# Side-chain swaps in a minibinder for a pectinesterase inhibitor domain

The target is a pectinesterase inhibitor domain-containing protein from rosids, possibly represented here by just one domain.

Target sequence: MNNRLSIAVQGLVLCKTGSKYYPIQGASATITCKAVDEVGAERTVSICSKATDAKGYFFATLSDQGRDKLKLKECKAYLKSSPLESCNVPTNVNKAIEGALLSAFRVLKEKKAKLYSVGPFFYTSQSKLAASPQYGY

Starting 66-residue binder: DPVDFLVDYFRDNFGVDVSREEMRRLLEREAAKEPGASEEEAFIRLLSKAQAHRGMSFAELQEFLQ

Modelled complex:
């Protein structure tokens, strides 16, 4: 039986331009979970992460969303937004678009939390094809 | 350069200075685990493992990266 460990999620968000990689500060992610309430009805719970820090990490907790009466079953993390106009095209690396399943965690005993990690997730700049459509030759 | 990013990443997130040569060896070992993987695929996989262990000791990370 779970002793009310809080659930935390961290993830890394990077910009890829050519062969270079940079952390994105100010990006955000959505954590969406399937849940079952006290009478067995299926519910969906979603939260938005805090914005990524200067190292590109976002952080979210699920215990602060009034979930003490819900049994969470399946949670996924998704890219939500990038503040960089030059790097705001999401990619599906690590399932960032279709939803990265929260499956692997480690217990942070000092914080009484399960910490799930997702990513790295990537944004790119507008592609050459998207910016300048071309037909095949 | 993925090697340069990883060197900075390990310094900034684990407090260790991994040489470019040692980081390349880690990437090569990661690539060998899946024959045919591109260098970028190996980079993404190595970084995924490292970031999942953010806040742990470097020794614990090295054991996981085997």
């Amino acid at each position: 039986m779970n002793n009310r460990l809080s659930i935390a999620v961290q993830g890394l968000v990077l910009c890829k331009t050519g062969s270079k990689y940079y952390p994105i500060q100010g990006a955000s992610a959505t954590i969406t979970c399937k849940a079952v309430d006290e009478v067995g009805a299926e519910r969906t719970v979603s939260i938005c992460s805090k914005a990524t820090d200067a190292k590109g990490y976002f952080f979210a907790t699920l215990s602060d969303q009034g979930r003490d009466k819900l049994k969470l079953k399946e949670c996924k993390a998704y890219l939500k937004s990038s503040p960089l106009e030059s790097c705001n095209v999401p990619t599906n690396v690590n399932k960032a678009i279709e939803g990265a399943l929260l499956s692997a965690f480690r217990v942070l005993k000092e914080k009484k939390a399960k910490l799930y990690s997702v990513g790295p997730f990537f944004y790119t700049s507008q592609s050459k094809l998207a910016a300048s459509p071309q037909y095949g030759y | 350069d993925p090697v340069d990013f990883l060197v900075d990443y390990f310094r900034d997130n684990f407090g260790v200075d991994v040489s470019r040569e040692e980081m390349r060896r880690l990437l090569e070992r990661e690539a060998a685990k899946e024959p045919g993987a591109s260098e970028e695929e190996a980079f993404i996989r190595l970084l995924s493992k490292a970031q999942a262990h953010r806040g742990m000791s470097f020794a614990e990370l090295q054991e996981f990266l085997q």

The target's site spans strands and loops, mixing nonpolar residues (L12, L14, V93, P120, F122) with tyrosines (Y21, Y57) and positive charges (K16, K55, R106). The binder meets it mainly through helices 1 and 3.

All structures and binding effects here are computed and would need experimental confirmation. Each mutant is built from and compared with the reference, the best design so far. Residues belong to the binder unless assigned to the target.

## R54→D and M56→Y

In a loop, R54 rests on target Y57, near the like charge of target K55, and forms a backbone hydrogen bond with target R106, which M56 also touches. How do these swaps alter the interaction?

The predicted interaction is diminished. D54 keeps the backbone bond and Y56 keeps the packing, but the contact with target Y57 disappears. That loss may outweigh the relief from charge repulsion.

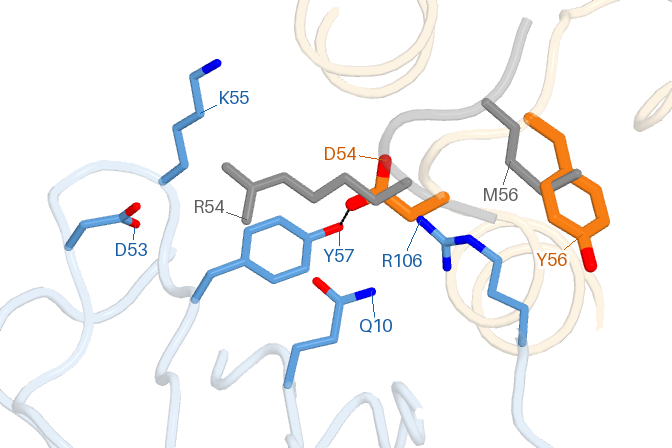
R54→D and M56→Y near target K55, Y57 and R106, with old side chains gray, new ones orange and target residues blue. Throughout, dashed lines are the polar contacts of just the one model drawn; only those that persist from model to model count as bonds in the text.

## E40→W and F43→I

On helix 3, E40 forms a salt bridge with target K16 and a hydrogen bond with target Y21, whose ring F43 leans against. Is this mutant an upgrade?

No, a large predicted downgrade. No reliable binding arrangement emerges. Tryptophan cannot supply the charge pair and isoleucine lacks a ring, so either could contribute.

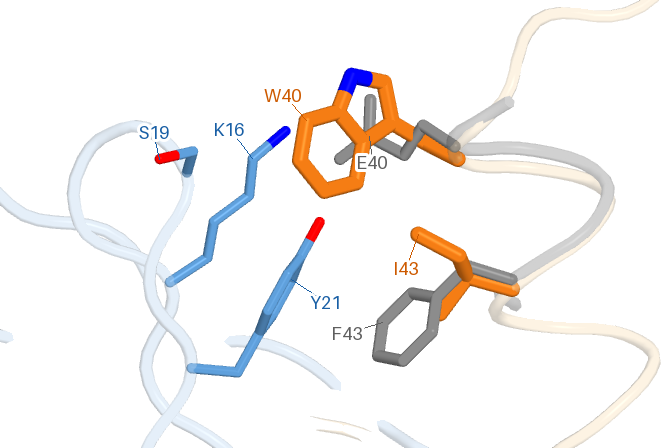
E40→W and F43→I laid onto the reference's pose, near target K16, S19 and Y21.

## I44→L and R54→D

I44, on helix 3, nestles against target V93 and F122, while R54 lies on target Y57. What do these swaps do to affinity?

They lower predicted affinity sharply, leaving the binder's placement uncertain. The earlier D54 mutant still docked, which casts suspicion on leucine's different branching, though neither swap is tested alone.

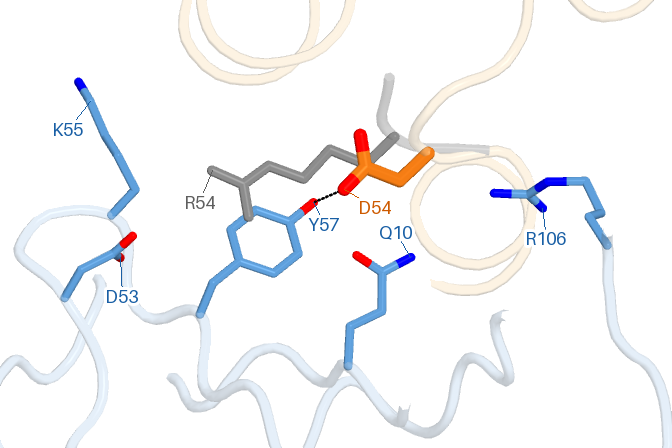
R54→D near target D53, K55, Y57 and R106.

## E40→M and F43→Y

E40 pairs with target K16, and both E40 and F43 touch target Y21. Should this mutant count as a downgrade?

Yes, a large one in the prediction, with no dependable pose. Methionine offers length without charge, so a missing salt bridge is a plausible cause, as is tyrosine's added hydroxyl.

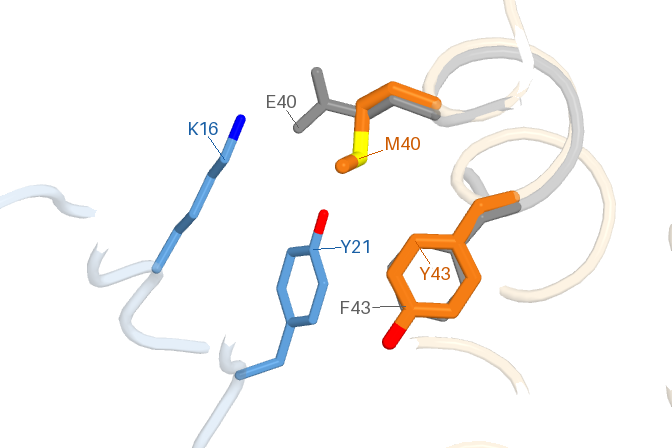
E40→M and F43→Y laid onto the reference's pose, beside target K16 and Y21.

## F5→I and M56→L

F5, on helix 1, sits against target L14 and Y21, and M56 against target R106. How does the interaction change?

It is greatly diminished in the model, and the docking becomes doubtful. Both replacements are hydrophobic, so shape may matter, perhaps the flat ring at position 5.

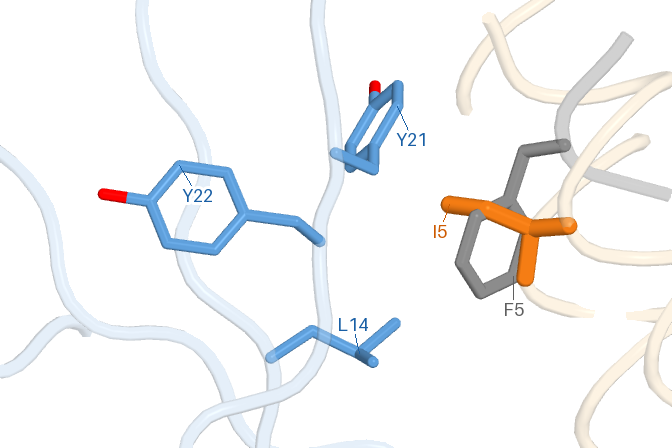
F5→I beside target L14, Y21 and Y22.

## N13→E and K49→R

N13 only grazes target K55 and Y57, and K49 has no lasting contact. Is this an upgrade?

No, more of a predicted sidegrade, so the reference stays. E13 gains a salt bridge with target K55, while R49 remains unengaged. Q51 adds a hydrogen bond to target L12's backbone, but M56 leaves target R106. These changes may cancel out.

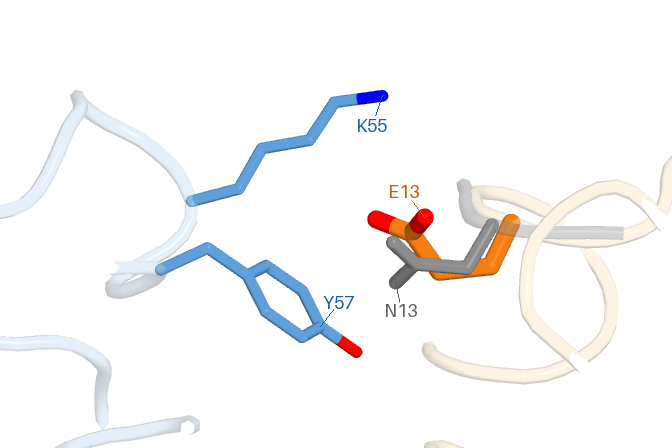
N13→E near target K55 and Y57.

## P2→A, I44→L, Q51→F and R54→F

P2 brushes target S19 and Y21, and I44 touches target V93 and F122. Q51 hydrogen-bonds with target Q10, V118 and G119 and, like R54, rests on target Y57. What happens to affinity?

Predicted affinity falls steeply, and no convincing complex forms. L44 recurs in a mutant with no settled pose, but the new rings could also disturb the fit.

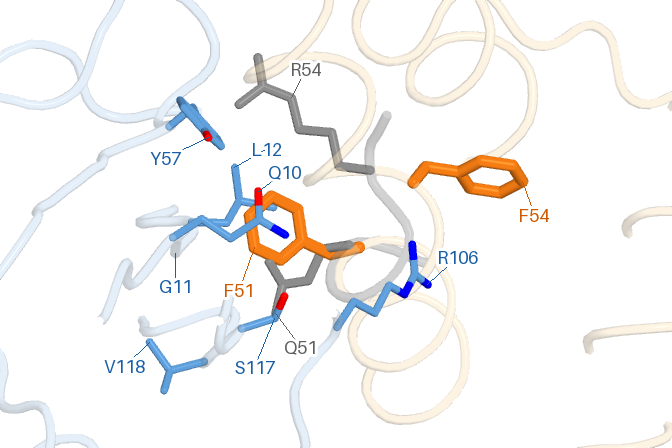
Q51→F and R54→F near target Q10, Y57, R106 and V118.

## F5→K and A52→L

F5 covers target L14 and Y21, while A52 just reaches target R106 and S117. Is this a downgrade?

Yes, a large computed downgrade, without a trustworthy pose. Lysine puts a charge on a largely nonpolar patch, probably a poor trade for a ring, and leucine may crowd position 52.

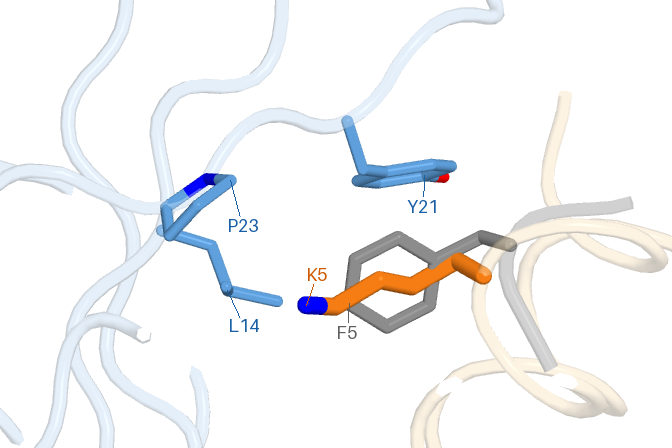
F5→K beside target L14, Y21 and P23.

## F5→L and R54→K

F5 lies against target L14 and Y21, and R54 against target Y57. How do these swaps affect the interaction?

The modelled interaction is much diminished, and the pose is unresolved. Keeping hydrophobicity and charge is not enough here, perhaps because both replacements lack the originals' flat packing surfaces.

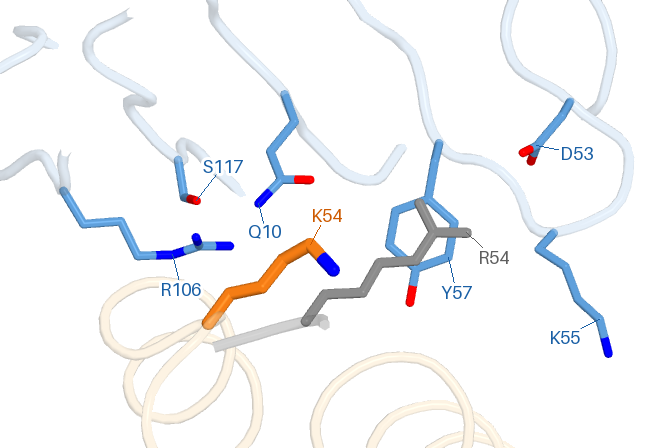
R54→K near target D53, K55, Y57 and R106.

## E40→D and H53→F

E40 engages target K16 and Y21, while H53 skims target R106. Is this mutant an upgrade?

No, a predicted downgrade. D40 keeps the salt bridge and hydrogen bond but stops packing against target K16, and F53 stays peripheral. Glutamate's extra length may therefore matter alongside its charge.

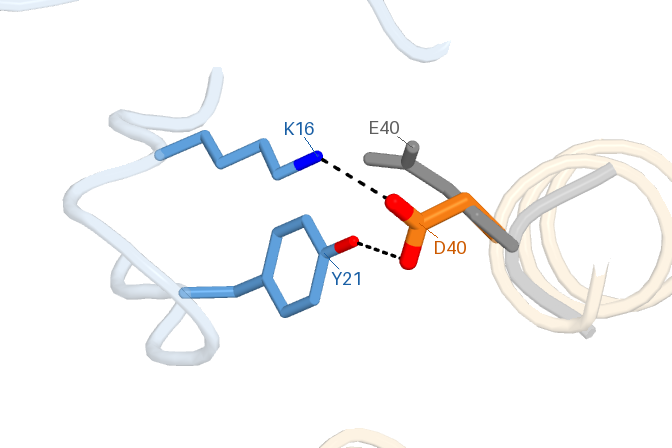
E40→D beside target K16 and Y21.

## Q51→Y and R54→F

Q51 hydrogen-bonds to the backbone of target V118 and G119, and both old residues touch target Y57. What does this pair do to affinity?

It lowers predicted affinity. Y51 spreads across target Q10 to L12 and V118 to P120, and N13 gains a hydrogen bond to target Y57. However, F54 hardly engages, and Y9, L47 and S48 lose contacts with target Y57, L12 and G119, respectively. The bulky tyrosine may gain at its neighbors' expense.

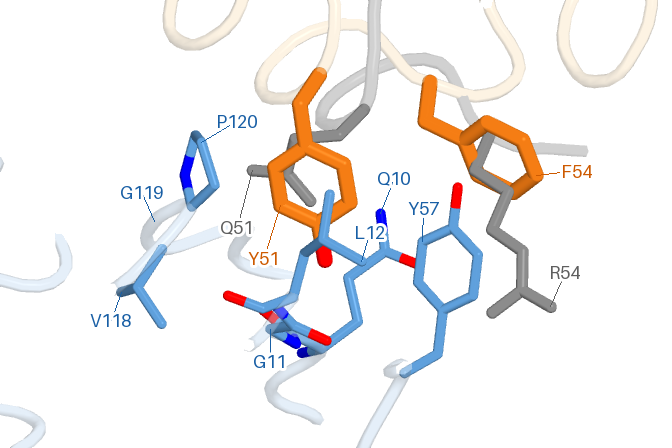
Q51→Y and R54→F near target Q10, L12, Y57 and G119.

## I44→H and H53→Y

I44 meets target V93 and F122, and H53 lies at the edge of target R106. Should we call this a downgrade?

Yes, according to the prediction. Both replacements keep the same partners and Q51 gains a bond to target L12's backbone, but S48 loses its bond to target N94 and Q51 its packing on target G119. Polar histidine may suit this oily patch less well.

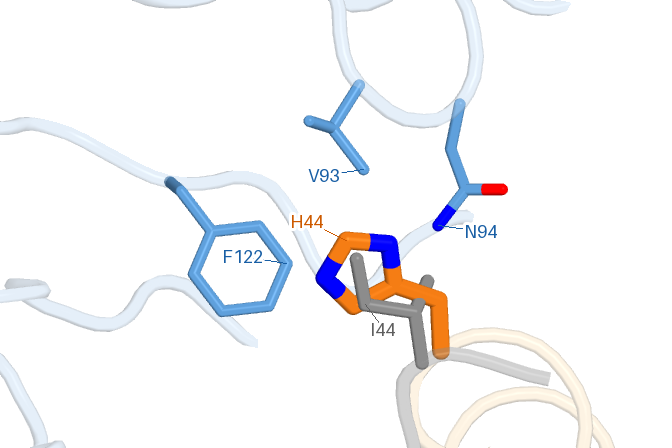
I44→H beside target V93, N94 and F122.

## P2→H, S38→T, Q51→T and M56→E

P2 grazes target S19 and Y21, and S38 has no stable partner. Q51 reaches target Q10, Y57, V118 and G119, and M56 touches target R106. How does the interaction change?

The predicted interaction is enhanced, and this mutant becomes the reference. H2 and T51 pack against and hydrogen-bond with target Y21 and Y57, respectively. E56 adds a salt bridge to target R106, while T38 stays free.

I44 also reaches target P120, although position 51 releases target V118 and G119, L47 leaves target L12, and S48 leaves target N94. The new polar pairings plausibly help, but no single swap can claim the gain.

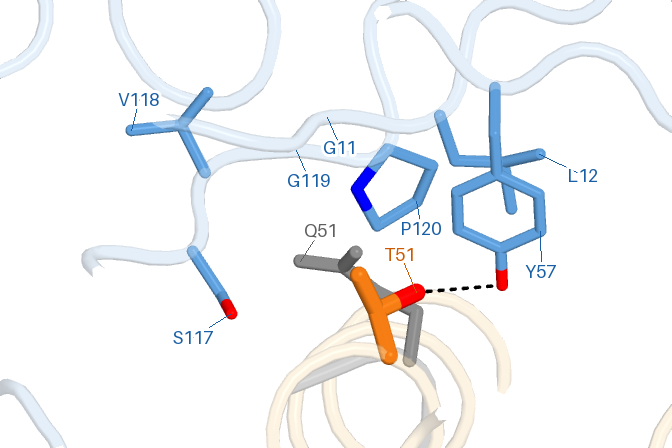
Q51→T near target L12, Y57, V118 and G119.

## V3→I and E34→R

Neither V3, on helix 1, nor E34, in a loop, touches the target consistently. Is this an upgrade?

Yes, a predicted upgrade, and both swaps carry forward. Neither new residue makes a lasting contact, so the interface does not explain the gain.

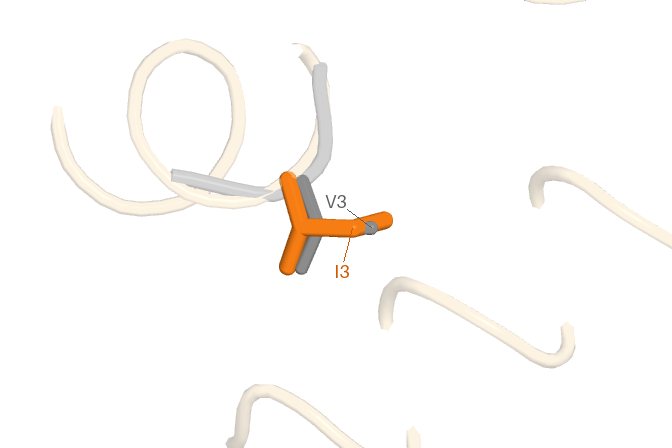
V3→I, with no target residue close enough to draw.

## D12→E and E40→Y

D12 makes a backbone hydrogen bond with target K55, and E40 bonds with target K16 and Y21. What happens to affinity?

Predicted affinity drops sharply. E12 keeps its bond, but Y40 merely rests on target Y21. L47 and S48 recover contacts, while I44 leaves target P120 and T51 loses its bond to target Y57. Losing glutamate's salt bridge and hydrogen bond is the likeliest cause.

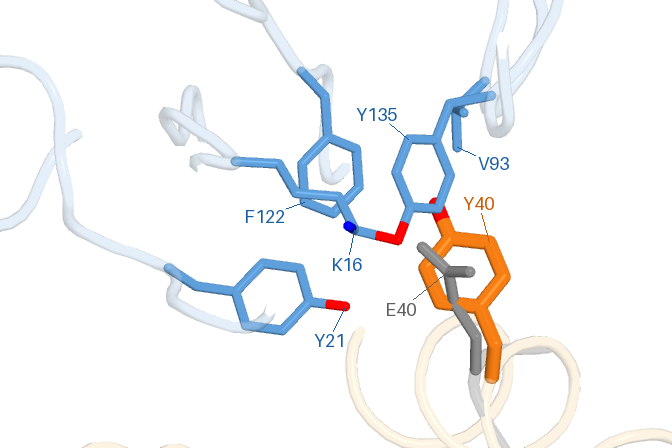
E40→Y near target K16, Y21 and F122.

## D8→R and E21→A

D8, on helix 1, and E21, on helix 2, have no regular target partners. Is this mutant a downgrade?

No, a predicted upgrade, making it the new reference. R8 lightly touches target Y21, A21 stays free, and F5 now also reaches target Y22. That broader packing may help, though the responsible swap is unclear.

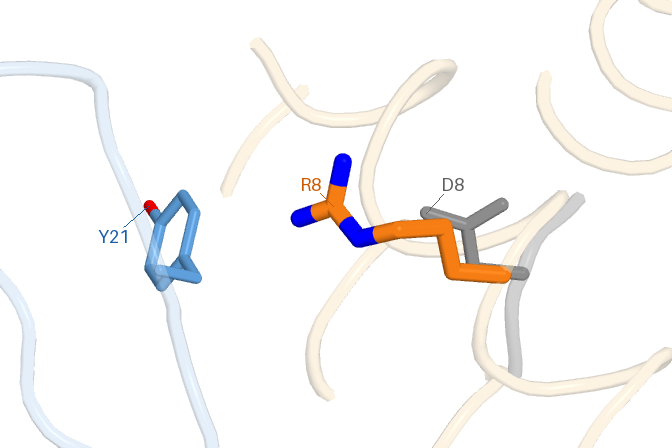
D8→R near target Y21.

## F5→V, R8→K, E40→R and F43→Y

All four old residues touch target Y21, R8 only lightly. F5 also covers target L14 and Y22, and E40 pairs with target K16. How is the interaction altered?

It is greatly diminished in the prediction, with no credible pose. Valine removes a ring and R40 could repel target K16, but the effects cannot be separated.

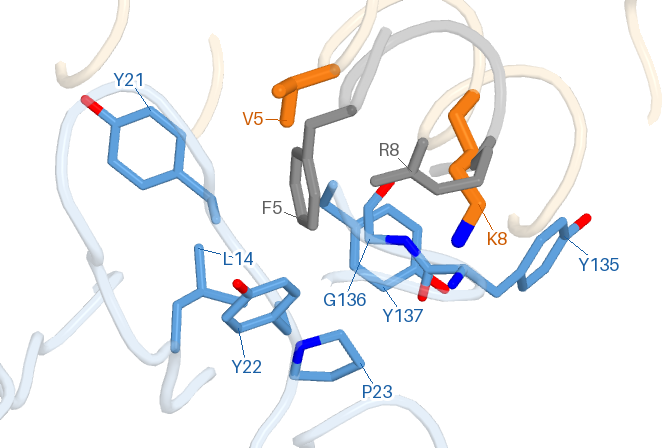
F5→V and R8→K near target L14, Y21 and Y22.

## The resulting design

The best design carries P2→H, V3→I, D8→R, E21→A, E34→R, S38→T, Q51→T and M56→E. It is predicted to bind far better than the start, through a confidently modelled interface. Here R54 also forms a salt bridge with target D53, and A52 a backbone hydrogen bond with target R106, while E56 is no longer among the main contacts.

Final sequence: DHIDFLVRYFRDNFGVDVSRAEMRRLLEREAAKRPGATEEEAFIRLLSKATAHRGESFAELQEFLQ

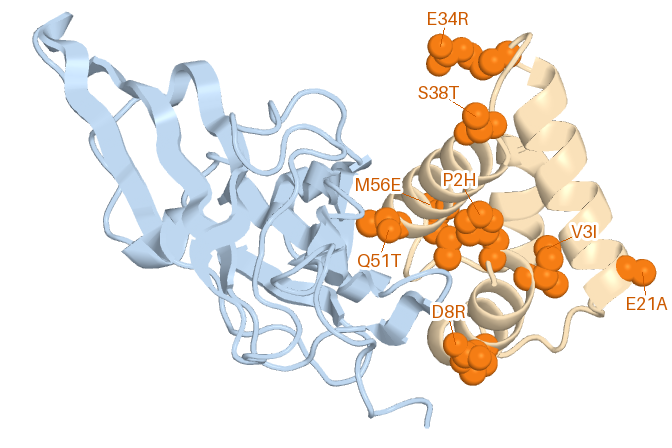
The whole final complex, with the target pale blue, the binder pale orange and side chains that differ from the start as orange spheres.

## What this target wants

Because every mutant combines swaps, these preferences are inferences. Around target Y21, the predictions favor phenylalanine at 5 and 43, histidine at 2, and glutamate at 40, which also pairs with target K16. They favor isoleucine at 44 against target V93, P120 and F122, with L47 alongside. Around target Y57, they favor tyrosine at 9, a compact polar threonine at 51, and arginine at 54.

The predictions argue against losing the ring at 5, shortening or neutralizing the acid at 40, placing aromatic bulk at 51, or replacing F43, I44 or R54. Even conservative swaps at these positions appear in mutants with weaker predicted binding.